Shaping a minibinder against DNA polymerase III subunit delta

How do you cover a patch of protein where greasy side chains lie right beside charged ones? Burying hydrocarbon is usually favorable, but stripping water from a charge is costly unless it finds a partner. That is the problem posed by our site, a mostly helical surface on DNA polymerase III subunit delta from Gemmiger.

Here is the target sequence, which may be just one domain of the protein: MTADMIQQLGTVTLDADTFEMVELVVSGRIEQAQKRLKTLLELQNDPIMITGALIGNYLDLYRVLQGRRSRRSLADVAKDFGYGGKWSYRLGKTEKTASRFKRHQLEQCLCILQKLDLDLKGSKLDADLLMQKALCELALAGRSSC

And here is the 66-residue minibinder we start from: GEEFHEIFRSIYRKLVRLLKRRGNSNSDLKKQAENLLDAFDDNDDDDIEKALRRLLKIIDAVQDSS

Computed backbone of the complex, before any changes:
Amino acid sequence: MTADMIQQLGTVTLDADTFEMVELVVSGRIEQAQKRLKTLLELQNDPIMITGALIGNYLDLYRVLQGRRSRRSLADVAKDFGYGGKWSYRLGKTEKTASRFKRHQLEQCLCILQKLDLDLKGSKLDADLLMQKALCELALAGRSSC
Amino acid sequence: GEEFHEIFRSIYRKLVRLLKRRGNSNSDLKKQAENLLDAFDDNDDDDIEKALRRLLKIIDAVQDSS
Repeated sequence: MTADMIQQLGTVTLDADTFEMVELVVSGRIEQAQKRLKTLLELQNDPIMITGALIGNYLDLYRVLQGRRSRRSLADVAKDFGYGGKWSYRLGKTEKTASRFKRHQLEQCLCILQKLDLDLKGSKLDADLLMQKALCELALAGRSSC
Repeated sequence: GEEFHEIFRSIYRKLVRLLKRRGNSNSDLKKQAENLLDAFDDNDDDDIEKALRRLLKIIDAVQDSS
């Protein structure tokens, strides 16, 4: 098995694993999301890579939500934001989850994850604490009124 | 309602314990975390969501000051 094939498998697996965490958070199953995060860290996934995958998940949600509010199809959204030939897989699974957010909630989530990315690079606090804090913040952002 | 209340209490305790363990170089922060946990466990009527948001801001302040 080539290094490229191993990396491709890891990337697909990580994106799917982080999207499962997002769905757990959105549905209020935060303790299960925390366990999934702990498993990813114990499997020695880089916290920065996990954060990048989460950012990608929330960007997909944001773009789909904006597209729905502007009455654009998923194909249009994919074209607008430069998704490749895998857009149907990537955006299709996000549609139901995206409808549960308001735009400002997703913007807040992206800000939370951007700060997490910066903090992981310069923090004296442990990655475990920072990641669990961010997961909690993501859960609270989805609970804001309206 | 009460399901989220207990989940949030569990998360609060986890975050405080992580903060206490990882903040060993700051005795004031560690003491504050211990006090937060003790007060939290003794008080049944707290708005747990508000308390959790306050805790998150404390962690932010520690992170940003370092």

All the structures and binding effects that follow are computed predictions, not experimental measurements.

The binder meets the target with its first and third helices. Each round makes one mutation in the working design, meaning the best design so far.

Under R53V, predicted affinity for the target goes down. The binder's R53, in helix 3, rests against target L140, and with valine there the complex has no reliable modelled arrangement. A short, branched side chain may lack arginine's reach, and it also suits a helix less well. We keep R53.

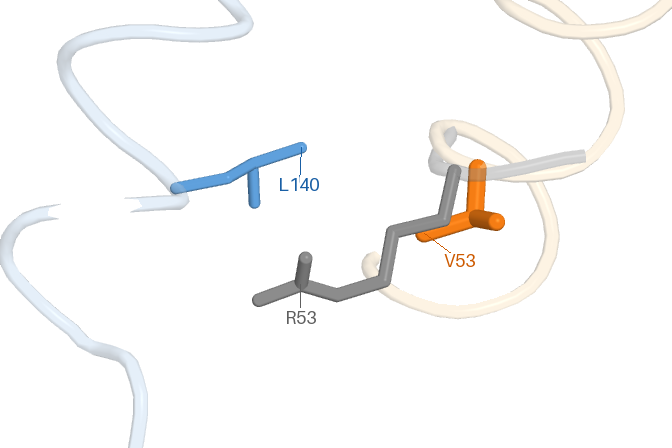
R53V beside target L140, with the old side chain in gray, the new one in orange and target residues in blue. These views use one predicted model apiece and draw its polar contacts as dashes; only those that persist from model to model count as bonds in the text.

Predicted binding strength for the L15W variant seems lower than for the working design. L15, in binder helix 1, fits against target Q132, K133 and C136. The tryptophan variant cannot be placed with confidence, perhaps because its double ring is too bulky for that space. Leucine stays.

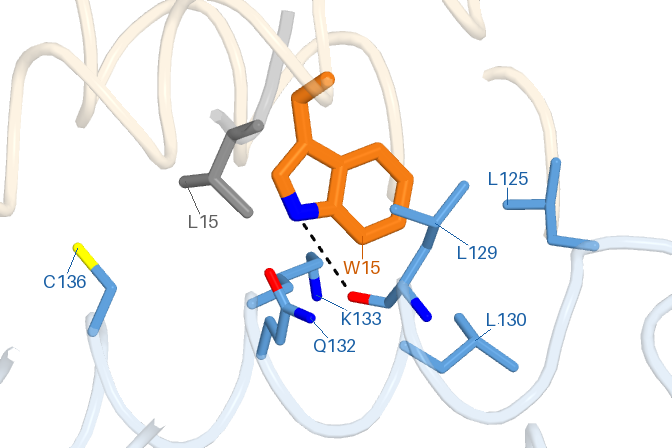
L15W with target L129, Q132, K133 and C136.

Let's talk about I11L. It is predicted to help binding. Isoleucine at this helix 1 position touches target I30 and C136, while leucine keeps C136 and exchanges I30 for Q132. The binder shifts, bringing its E3 against target E31 and its F4 against target L140, and among the losses is the hydrogen bond from its S10 to target E31. The two side chains differ only in branching, so the gain probably comes from shape. L11 enters the working design.

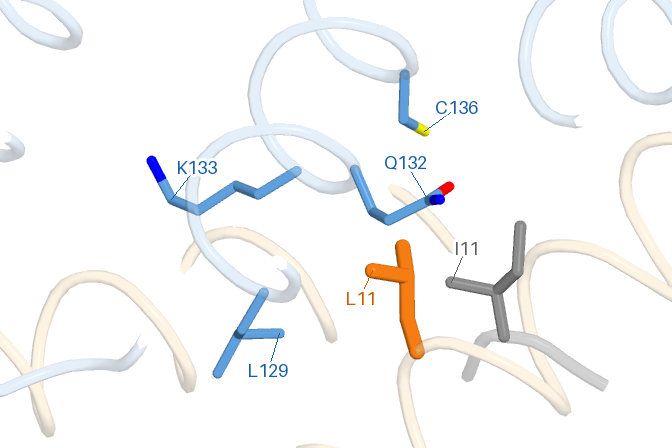
I11L with target Q132 and C136, the old binder laid onto the new pose.

Under E3Y, computed affinity goes down sharply. E3, at the start of binder helix 1, lies against target R29 and E31 and hydrogen-bonds to the backbone of target I30 and E31. A carboxylate is well suited to accepting hydrogen bonds from backbone amides. Tyrosine presumably cannot reproduce that geometry, and no dependable complex emerges. E3 remains.

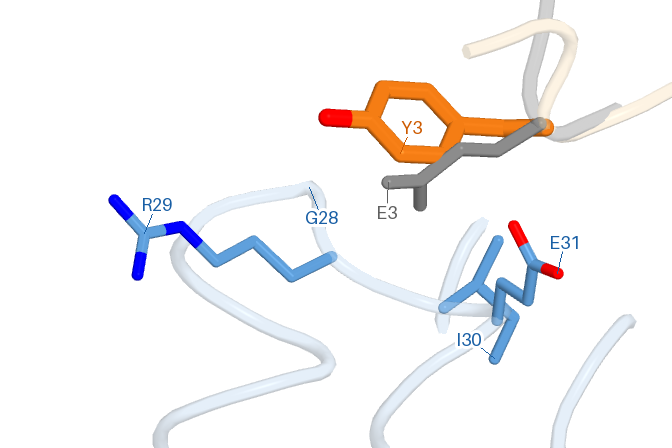
E3Y with target G28, R29, I30 and E31.

Modelled binding strength for the L11E variant seems far lower than for the working design. The binder's L11 sits against target Q132 and C136, and with glutamate the binder finds no convincing placement. The likely cost is burying a charge where hydrocarbon used to be, so we keep leucine.

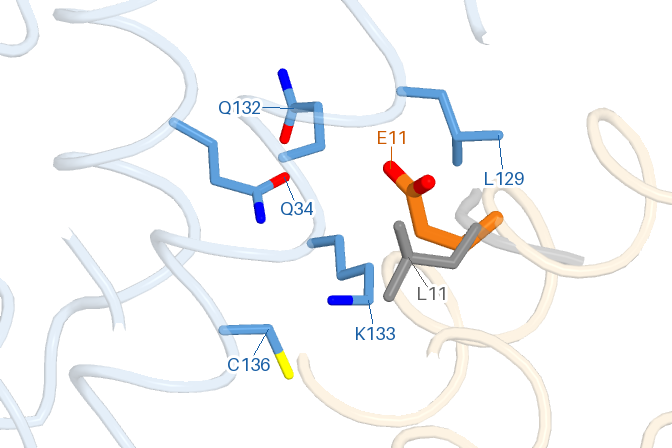
L11E with target Q132, K133 and C136, the variant laid onto the earlier design's pose.

Let's talk about E3R. It is expected to hurt binding. Again we remove the glutamate that bonds to the backbone of target I30 and E31, and again the binder's position becomes uncertain. Arginine donates hydrogen bonds instead of accepting them, and target R29 may repel it. With tyrosine also losing, the acid itself appears to matter, and it stays.

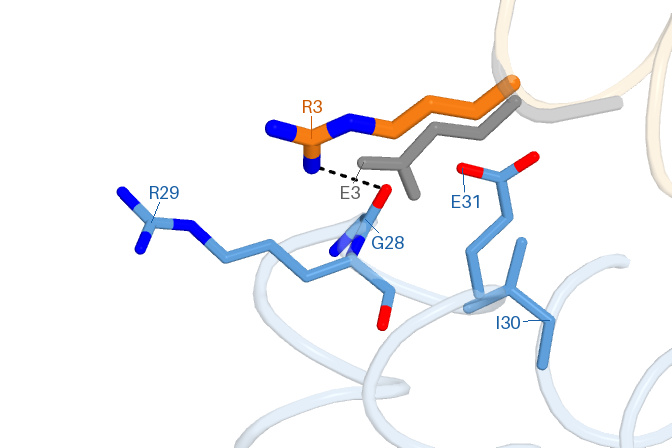
E3R with target R29, I30 and E31.

Under Q63K, predicted affinity falls. Q63, late in binder helix 3, hydrogen-bonds to target D119 and leans on target L125. You might expect lysine to pair with that aspartate, but the variant yields no trustworthy structure of the complex. One possibility is that the nearby target lysines, K115 and K133, make another positive charge unwelcome. We retain glutamine.

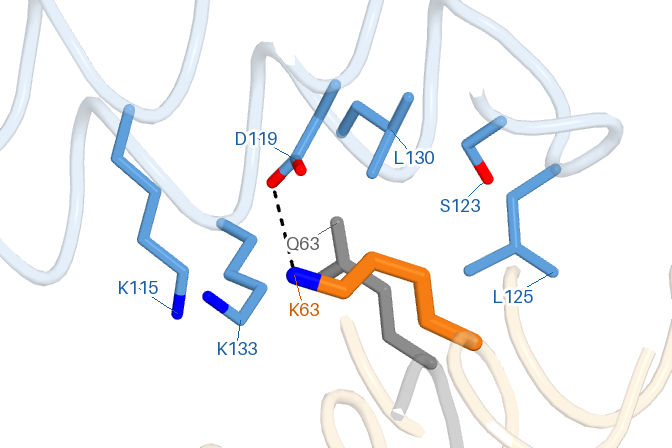
Q63K with target K115, D119, L125 and K133.

Computed binding strength for the I7A variant seems lower than for the working design. I7, in binder helix 1, touches target I30 and C136, whereas alanine reaches only I30. Its neighbors readjust, with binder F8 picking up target A139 and L140, but that apparently does not repay the lost hydrophobic surface. Isoleucine stays.

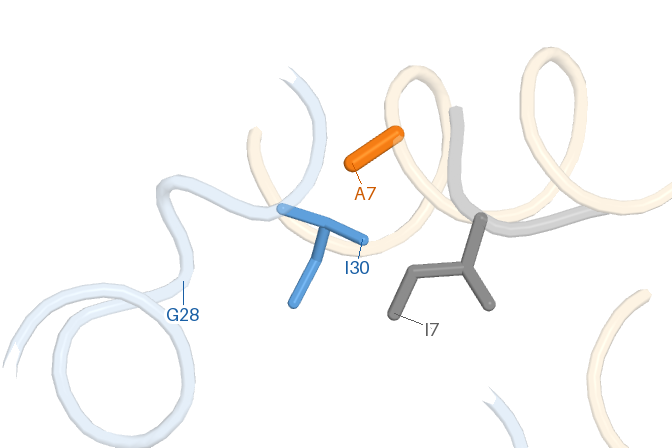
I7A with target G28 and I30, the old binder laid onto the new pose.

Let's talk about I59G. It is predicted to hurt binding badly. I59, in binder helix 3, lies against target L129 and K133, whose long side chain offers hydrocarbon as well as charge. The glycine variant has no well-defined place on the target. Glycine both removes the packing and tends to loosen a helix, and either could explain the loss. We keep I59.

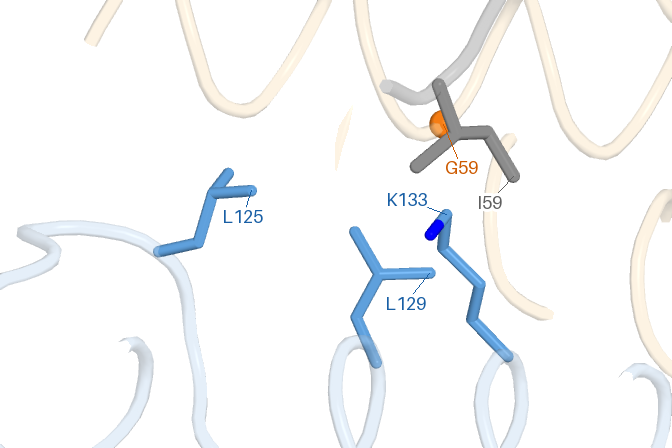
I59G with target L125, L129 and K133.

Under S66L, modelled affinity for the target goes up. The serine at the binder's tail makes no lasting contact in the working design. Leucine reaches a target loop and settles against K124 and L125, plausibly giving the loose end a small hydrophobic foothold. L66 is carried forward with L11.

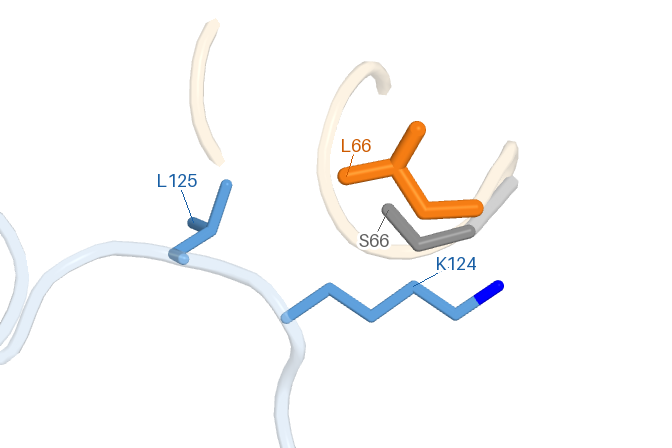
S66L with target K124 and L125.

Predicted binding strength for the I7F variant seems about level with the working design. Phenylalanine keeps isoleucine's contacts with target I30 and C136 and adds target Q34 and L135. Other contacts rearrange, and binder F4 loses target I30, so gains and losses may cancel. Taken with alanine, this suggests that position 7 needs some bulk but gains little from more. I7 remains.

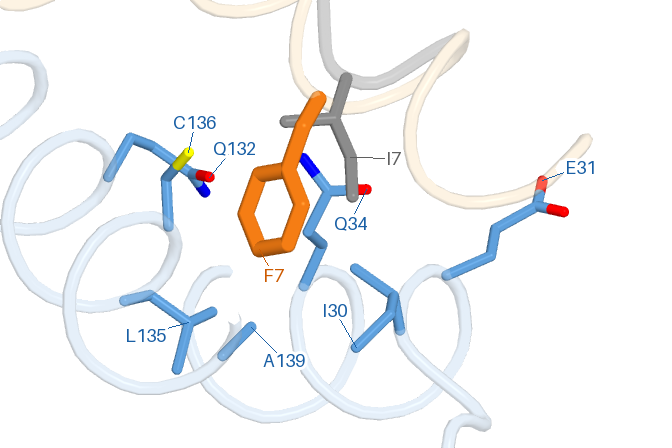
I7F with target I30, Q34, L135 and C136.

Let's talk about F4L. It weakens predicted binding. F4, in binder helix 1, spans target I30 and R143, while leucine only grazes R143. A flat aromatic ring can lie along an arginine, and the smaller leucine probably cannot cover the same ground. Phenylalanine stays.

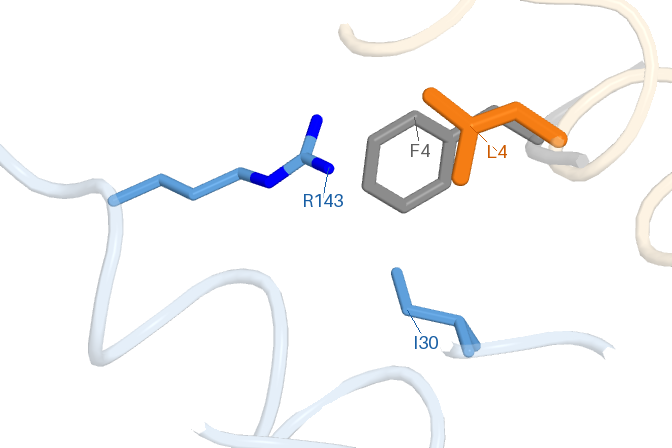
F4L with target I30 and R143.

Under R54Q, computed affinity holds roughly steady. Neither arginine nor glutamine at this spot in binder helix 3 makes persistent contact with the target, which is presumably why losing the charge matters so little. The working design is unchanged.

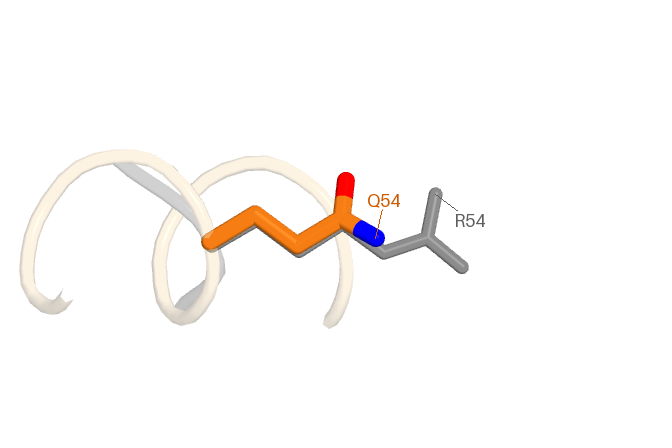
R54Q, with no target residue close enough to be drawn.

Expected binding strength for the L66G variant seems far lower than for the working design. Glycine removes the side chain that rests on target K124 and L125, and the binder can no longer be positioned reliably. That fits the foothold idea, although the lost contacts alone do not explain so large a drop, since the earlier serine design managed without them. We keep L66.

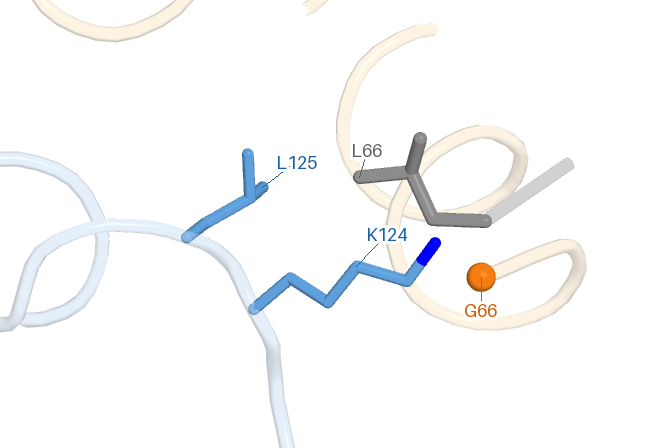
L66G with target K124 and L125.

Let's talk about L11R. It is predicted to hurt binding severely. The binder's L11 now nestles against target Q132, K133 and C136, and arginine leaves no credible bound arrangement. Both signs of charge have lost heavily here, which suggests that this spot needs a nonpolar side chain. Leucine stays.

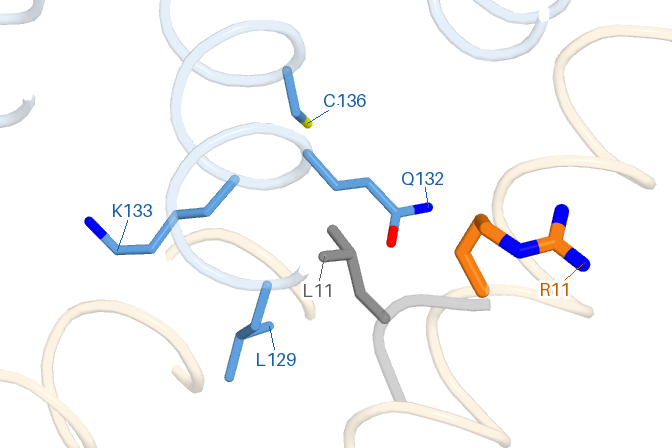
L11R with target Q132, K133 and C136, the variant laid onto the earlier design's pose.

Under K14I, predicted affinity goes up sharply. K14, in binder helix 1, forms a salt bridge with target D128 and touches target L129 and Q132. Isoleucine gives up the bridge, keeps the other contacts and adds target K133. The binder also shifts: its E3 moves to a salt bridge with target R143, and its E6 takes over the hydrogen bond to the backbone of target I30. Snug nonpolar packing may be worth more here than an ion pair, though we cannot separate that from the shift. I14 joins the working design.

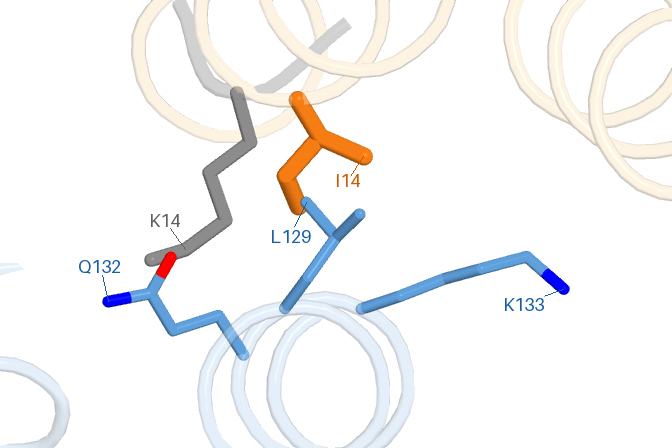
K14I with target L129, Q132 and K133, the old binder laid onto the new pose.

That gives us the best design overall, which carries I11L, K14I and S66L and is predicted to bind far better than the starting one.

Here is its sequence: GEEFHEIFRSLYRILVRLLKRRGNSNSDLKKQAENLLDAFDDNDDDDIEKALRRLLKIIDAVQDSL

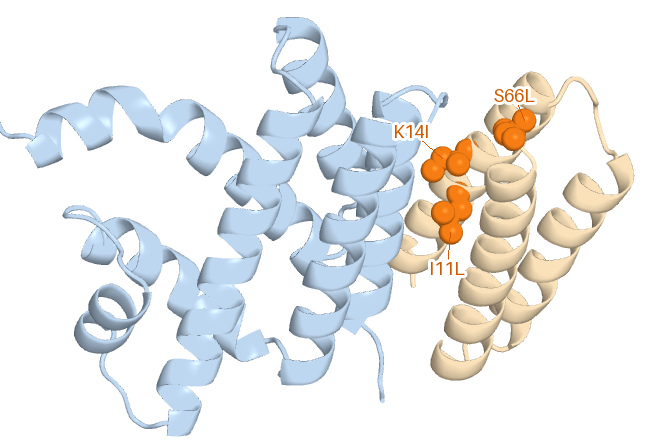
The whole final complex, with the target in pale blue, the binder in pale orange and side chains that differ from the start as orange spheres.

So what does this target want? The final interface is modelled with confidence, and the predictions favor a nonpolar stripe along binder helix 1. That means an aromatic ring at position 4 against target R143, a sizeable hydrophobic residue at 7 against target I30, leucine at 11 on target C136, and isoleucine at 14 among target L129, Q132 and K133. From helix 3, binder L52, L56 and I59 cover the target between K133 and L140, though of those only I59 is tested. Leucine is also favored at binder position 66, with the caveat that its contacts are absent from the final interface.

Around that core, the predictions favor matched polar groups. Binder E3 pairs with target R143, binder E6 bonds to the target backbone at I30 and E31, and binder D60 and Q63 engage target K133. Untested arginines along binder helix 1 meet target E31, D126 and D128.

The predictions argue against a charge at binder position 11, tryptophan at 15, glycine at 59 or 66, and smaller side chains at 4, 7 or 53. They also favor keeping glutamate at 3 over tyrosine or arginine, and glutamine at 63 over lysine.